Side-chain replacements in a minibinder against trehalose 6-phosphate phosphatase

The target was trehalose 6-phosphate phosphatase from Corynebacterium.

Target sequence: MTYASAADITSALSRVAAVQTLLVVSDFDGTLAGFSTEALNVPVNRESINALMELGTVAGTHSAILSGRHLAGLQQVAGEVGGIQLVGSHGAEGIELTDSQAALLDSLTAELDALIDGIDGAFIEHKPVHRVLHYRKVSPELHDDLVARARSLEAEGVHVTHGKCIEEFSVVDVTKGTWISQARDRYNADAVVFLGDDFTDENGMRALGPNDLGVRVGEGETLAHLRVPDLEAVEALLKELLQMRRTVLPA

Starting binder: MSYLEFQLRKYIISGSSDSDALEYLGRAYLRENGFDDEAYEELFEETATDVEAAEAVLELVAAR

Structure prediction before any mutation:
């Protein structure tokens, strides 16, 4: 897929801008902000953020930032974002657990703590809706039994993802893609625009249907409908979408 | 900043548990900067998590 021409961008935006209810979702790093070695001090494109804020003020138009960053860090780096829904941890943060899910997480934590009791090198990492068993420092002869016992904790409402010397447990089933699907339903959106710059955003691109618009920033394999080269192209795209939404919908 | 460094930093910032991605990016970034796979193996053995190994990769390259 080559980089989209101005005409390609205008044509795609004209289609999605005409719908009654539009949801605009963007990744943050590499899409709305440039690169930095300082994780909490990144060069934010304020014109892009302002366009997303203004889009959220148009009737039937909703905007969100959907990031891999944890929510507190995202809030810090994004600055003022009035009207934009901030979503951290690839969709997992900003979700209130039900009482049932919170109880399940507590029960899982107790079971995992008991499972690793007396096993040198094992520990449980706590994330808002996940527990991660780390066993890389555990004696190798204990690995198979530990993994088998950890996997036995999979149950209704508890999802297990296997990795290299880790077992990750979740009490929710949320990715960027499932977040987008849920947000579409919550807003009753007729179309979704999603912008992202890396392969974790491809999970979000996969959730898009034929009436939607996926925008890939930069190089790499993508399921997106359009490819744009950089942050400046994202800014121009968002401003054009804002202008179209204002002209299609009554003030 | 190179694409590999940026992606590695994104995974670190998110606290990712995607061990395959973290290993791939860490090895690729080391190779881009003139290190061999044994450098990654050493960092992997010295750390307890893939995120810690990725942080060590960044520090090793920066120390050059």
């Amino acid at each position: 897929m080559t980089y989209a021409s101005a005409a390609d961008i205008t044509s795609a935006l004209s289609r999605v801008a005409a719908v009654q209810t539009l949801l605009v979702v963007s990744d943050f790093d590499g899409t709305l902000a440039g690169f930095s070695t300082e994780a909490l001090n990144v060069p934010v494109n304020r014109e892009s953020i302002n366009a997303l804020m203004e889009l959220g003020t148009v009737a039937g138009t909703h905007s969100a930032i959907l990031s891999g960053r944890h929510l507190a860090g995202l809030q810090q780096v994004a600055g003022e974002v009035g009207g934009i829904q901030l979503v951290g941890s690839h969709g997992a943060e900003g979700i209130e657990l039900t009482d049932s899910q919170a109880a399940l997480l507590d029960s899982l934590t107790a079971e995992l703590d008991a499972l690793i009791d007396g096993i040198d090198g094992a520990f449980i990492e706590h994330k808002p809706v996940h527990r991660v068993l780390h066993y890389r420092k555990v004696s190798p002869e204990l690995h198979d039994d530990l993994v088998a016992r950890a996997r036995s904790l999979e149950a209704e409402g508890v999802h297990v993802t296997h990795g290299k010397c880790i077992e990750e447990f979740s009490v929710v089933d949320v990715t960027k893609g499932t977040w987008i699907s849920q947000a579409r339903d919550r807003y009753n959106a007729d179309a979704v625009v999603f912008l992202g710059d890396d392969f974790t955003d491809e999970n979000g691109m996969r959730a898009l249907g034929p009436n939607d618009l996926g925008v890939r920033v930069g190089e790499g394999e993508t399921l997106a409908h359009l490819r744009v080269p950089d942050l400046e192209a994202v800014e121009a795209l968002l401003k054009e979408l804002l202008q179209m939404r204002r002209t299609v919908l009554p003030a | 900043m190179s694409y590999l460094e940026f992606q590695l930093r994104k995974y670190i910032i998110s606290g990712s548990s995607d061990s395959d991605a973290l290993e791939y990016l860490g090895r690729a970034y080391l190779r881009e900067n003139g290190f061999d796979d044994e450098a990654y193996e050493e960092l992997f053995e010295e750390t307890a998590t893939d995120v810690e190994a990725a942080e060590a990769v960044l520090e090793l390259v920066a120390a050059r």

All structures and binding effects here were computed, and only experiments could confirm them.

R9I + A48E + D50E, applied to the starting binder, yielded a much looser predicted binder. Binder Arg9 had rested on target Thr37 and Ala48 on target Phe123, while Asp50 formed a salt bridge with target Arg136. The candidate could not be placed reliably, leaving the cause unresolved.

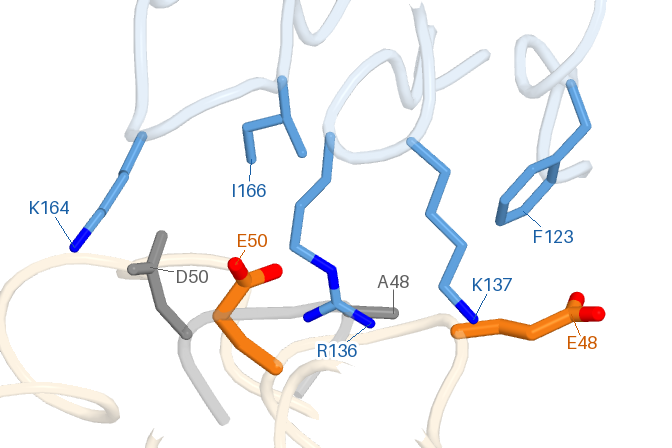
A48E + D50E near target Phe123 and Arg136, with old side chains gray, new ones orange and target residues blue. Here and below, any dashes link polar atoms that lie close in one sampled model; the description keeps to bonds found in a majority of the models.

Given F6W + Q7Y, the candidate was expected to fall short of the starting binder. Binder Phe6 had lain against target Asp29, Gly30 and Phe35, and Gln7 had grazed target Asp197 and Asp198. The larger rings may have been hard to accommodate, but the modelled position was too uncertain to tell.

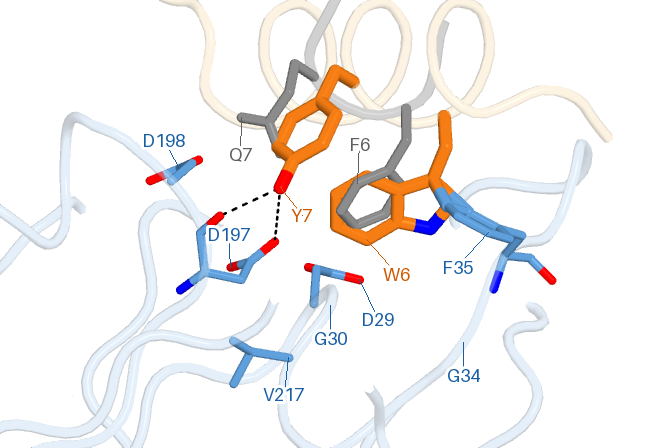
F6W + Q7Y near target Asp29, Phe35, Asp197 and Asp198.

What F6H + F44Y did was boost predicted binding, making this the running best. Binder His6 retained only the contact with target Phe35. Tyr44 preserved the packing against target Arg136 and Lys164 and added a hydrogen bond to Arg136. Its hydroxyl plausibly helped, although the replacements were not separated.

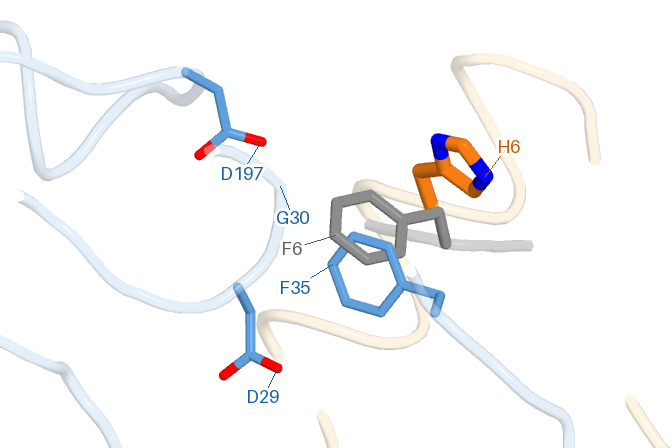
F6H beside target Asp29, Gly30 and Phe35.

In the S17K + T47D candidate, the predicted hold on the target was much weaker. Binder Ser17 had hydrogen-bonded to target Lys127 and Glu168, and Thr47 to target Arg136 and Lys137. Charged side chains may have disrupted these loop contacts, though no dependable pose emerged.

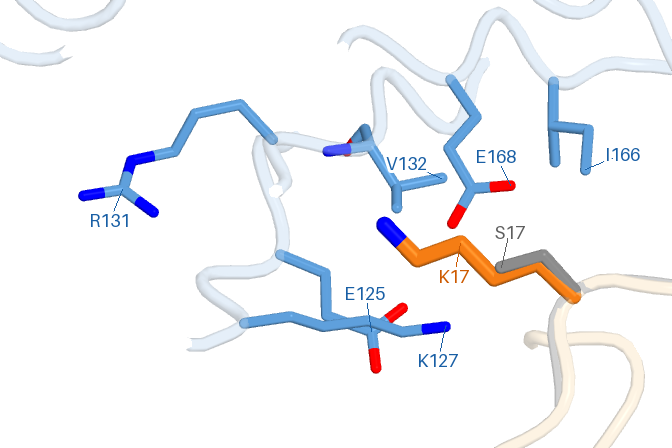
S17K, overlaid on the earlier pose, near target Lys127 and Glu168.

Against the running best, I13L + A48K likely lost on binding. Binder Ile13 had touched target Phe35, Ala39 and Arg69, whereas Leu13 reached only Ala39, suggesting a poorer fit. Lys48 kept its contacts with target Phe123 and Lys137, but brought positive charge to a basic patch.

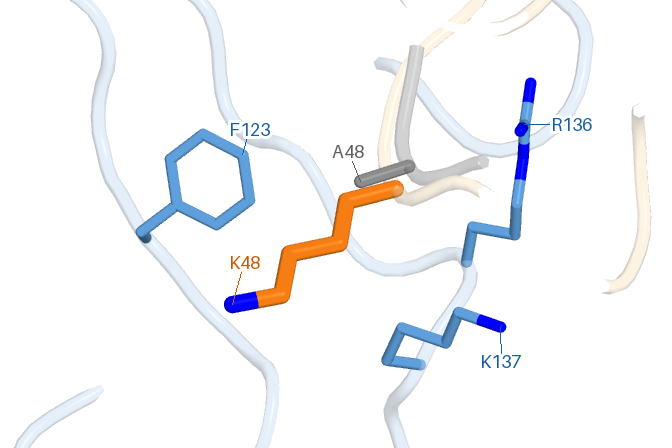
A48K beside target Phe123, Arg136 and Lys137.

I13W + G15F + E46Q yielded a looser predicted binder. Binder Trp13 exchanged target Phe35 for Glu38, Phe15 added packing around target His70 and Pro128, and position 46 remained peripheral. Hydrogen bonds from binder Ser17 to target Glu168 and from Tyr44 to target Arg136 disappeared, perhaps outweighing the added packing.

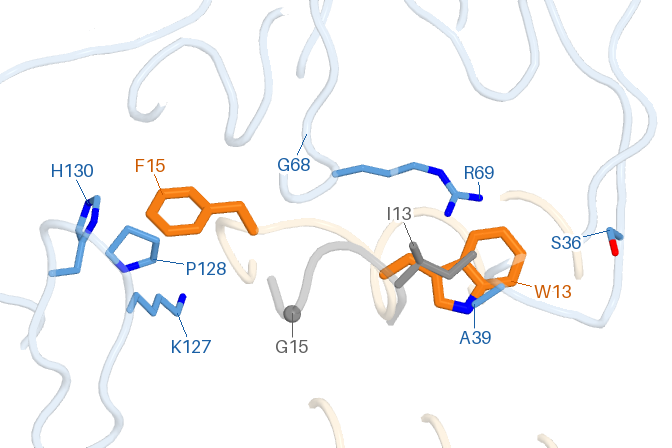
G15F and I13W near target Ala39, Arg69, Lys127 and Pro128, with the old binder overlaid on the new pose.

Given M1Q + K10L, the candidate was expected to bind less well than the running best. Binder Gln1 gave up methionine's contact with target Phe35. Lys10 had formed salt bridges with target Asp27, Asp197, Asp198 and Asp201, which leucine could not supply, and the binder shifted position. Leaving this acidic cluster without its positive partner was a plausible cause.

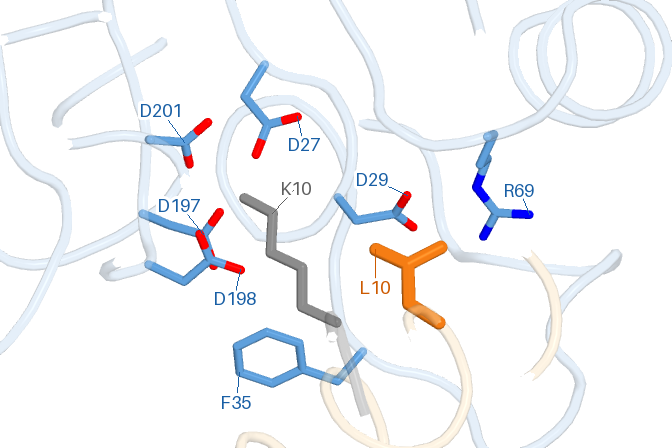
K10L amid target Asp27, Asp197, Asp198 and Asp201.

The effect of R9K + E46Y was to reduce predicted binding. Binder Lys9 only brushed target Thr37, on which arginine had rested, and Tyr46 scarcely reached target Lys137. Binder Tyr44 also lost its hydrogen bond to target Arg136. Either loss may have contributed.

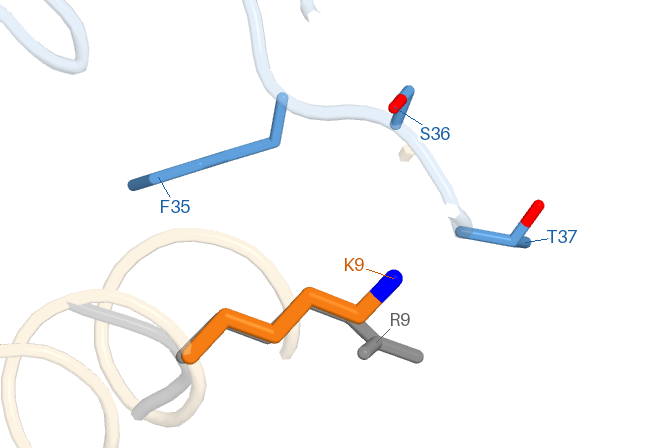
R9K beside target Ser36 and Thr37.

In the I13W + A63S candidate, the predicted hold was stronger, and both replacements were kept. Binder Trp13 spread across target Asp29, Ser36, Glu38, Ala39, Val42 and Arg69, more widely than isoleucine had. Ser63 made no lasting target contact, so the broad indole ring was the likelier contributor, despite its earlier appearance in a losing combination.

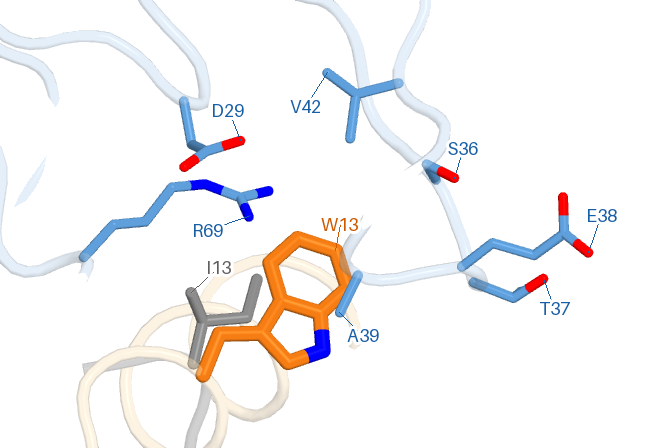
I13W among target Ser36, Glu38, Ala39, Val42 and Arg69.

Against the running best, Q7L + E45Q likely won on binding and was carried forward. Binder position 7 traded a hydrogen bond to target Asp197 for packing against Asp198. Gln45 kept the backbone hydrogen bond to target Lys137. Other contacts were lost, so the interface offered no clear explanation.

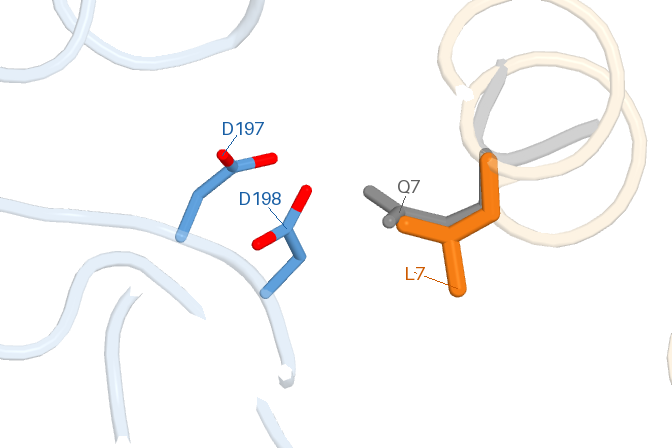
Q7L beside target Asp197 and Asp198.

G15F + Q45S, applied to this binder, yielded looser predicted binding. Binder Phe15 added contact with target His70, and both positions retained their backbone hydrogen bonds. Binder Arg27, however, now lay near target Lys164, where repulsion may have offset the new packing.

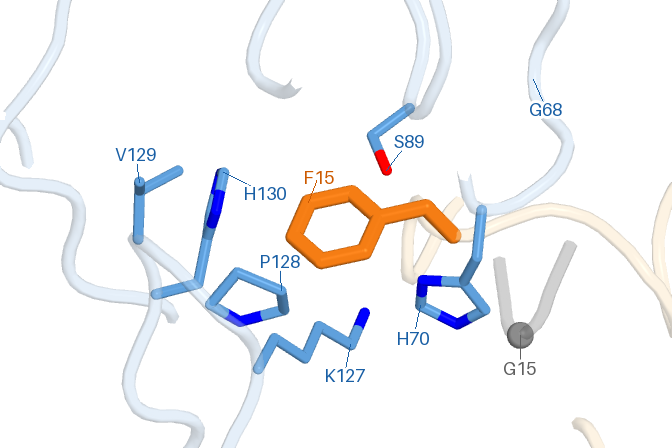
G15F near target His70 and Lys127, with the old binder overlaid on the new pose.

Given K10E + E23I, the candidate was expected to fall far short of the running best. Binder Glu10 put negative charge beside target Asp27, Asp29 and Asp198, where lysine had been complementary. Ile23 touched target Lys164 but could not maintain glutamate's salt bridge. Both changes appeared electrostatically unfavorable.

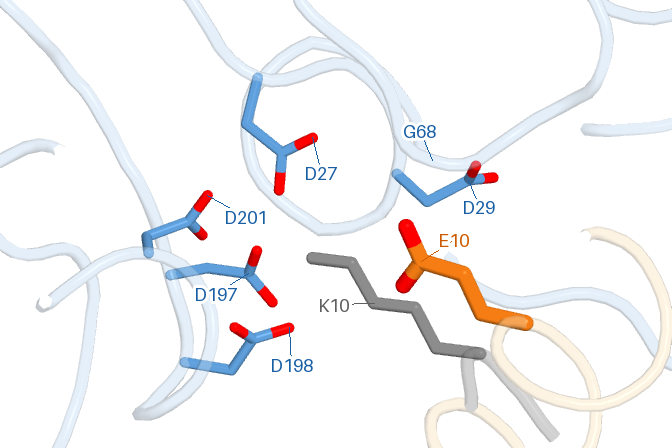
K10E amid target Asp27, Asp29 and Asp198.

What S16N + A48G did was reduce predicted binding. Binder position 16 stayed marginal, while Gly48 lacked the methyl group that had met target Phe123. Hydrogen bonds to target Glu168, Arg136 and Lys137 were also lost, possibly because glycine made the loop more flexible.

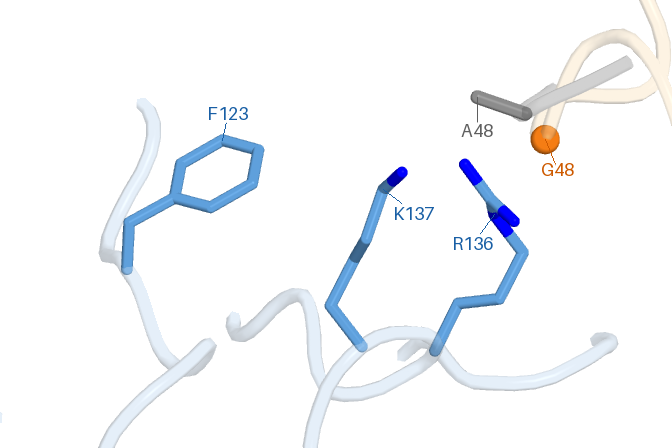
A48G near target Phe123, Arg136 and Lys137.

In the M1F + H6L candidate, the predicted hold was much weaker. Binder Phe1 lost contact with target Ser36. Leu6 still touched target Phe35, but lacked the contact with Asp29 and the hydrogen bond to Asp197 that His6 had by then acquired. Binder Trp13 also covered less surface. A polar ring seemed better suited to these acidic neighbors.

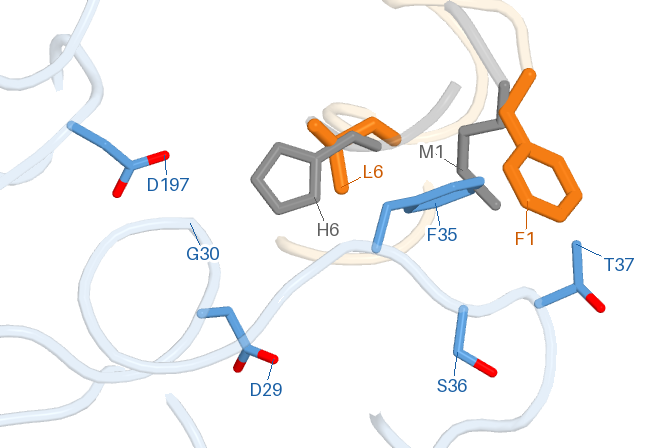
M1F + H6L near target Asp29, Phe35, Ser36 and Asp197.

Against the running best, W13F + Y44Q likely lost on binding by a wide margin. The smaller ring of binder Phe13 no longer reached target Ser36 or Val42. Gln44 retained the backbone hydrogen bond to target Arg136 but not the side-chain one. Both losses probably mattered.

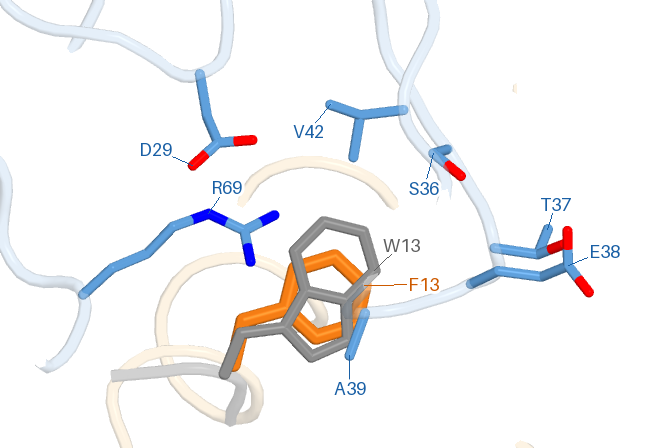
W13F among target Ser36, Ala39, Val42 and Arg69.

G15F + E46Q + V57I yielded a tighter predicted binder, which became the running best. Binder Phe15 leaned on target His70 and kept the backbone hydrogen bond to Lys127, while Gln46 remained peripheral and Ile57 stayed off the interface. Binder Ala21 gained contact with target Phe199, although Glu23 lost its salt bridge to target Lys164. Phe15 had appeared in losing candidates, once with Gln46, so any benefit apparently depended on the surrounding sequence.

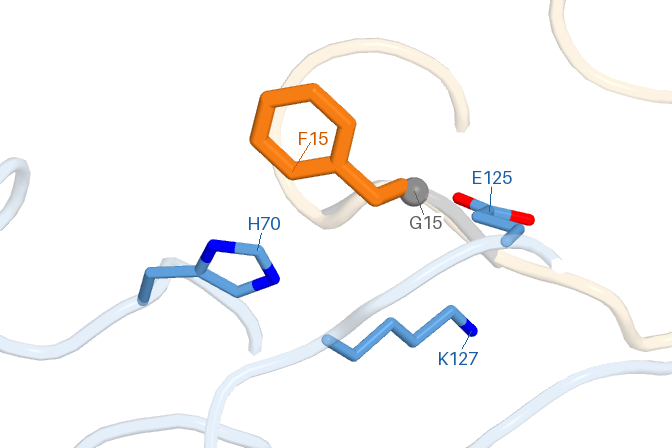
G15F beside target His70 and Lys127.

Given L25A + Y44F, the candidate was expected to bind far less well than the running best. Binder Ala25 was too short to reach target Phe199, which leucine had touched. Phe44 lost all hydrogen bonding and packing with target Arg136, consistent with a role for the tyrosine hydroxyl, though the replacements were tested only together.

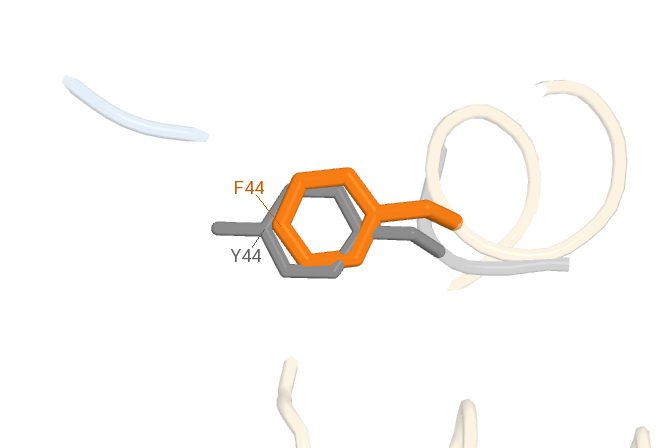
Y44F, with the old binder overlaid on the new pose and no target residue near enough to draw.

The best design overall carried F6H + Q7L + I13W + G15F + F44Y + E45Q + E46Q + V57I + A63S. It was predicted to bind far better than the starting binder, with a confidently modelled interface.

Final binder: MSYLEHLLRKYIWSFSSDSDALEYLGRAYLRENGFDDEAYEELYQQTATDVEAAEAILELVASR

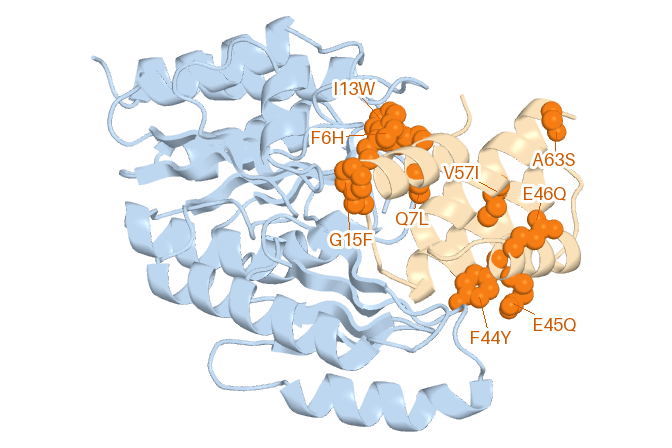
The final complex, with the target pale blue, the binder pale orange and the replaced side chains as orange spheres.

Within the limits of these combined replacements, the predictions favored a positive side chain at binder position 10, facing target Asp27, Asp197 and Asp198, with the polar ring of His6 nearby. They favored the large Trp13 over target Ser36 to Val42 and Arg69, and Tyr44 hydrogen-bonding to target Arg136. The best design also kept binder Met1 and Arg9 on target Thr37, a small polar Ser17 between target Lys127 and Glu168, and hydrophobic Leu25 on target Phe199. Its Thr47 and Asp50 engaged target Arg136, with Ala48 against target Phe123. Binder Phe15 was favored in only one context.

The predictions argued against combinations that neutralized or reversed the charge of binder Lys10, shrank Trp13 or Leu25, removed the hydroxyl of Tyr44, put leucine at position 6, or introduced charge at positions 17, 47 or 48.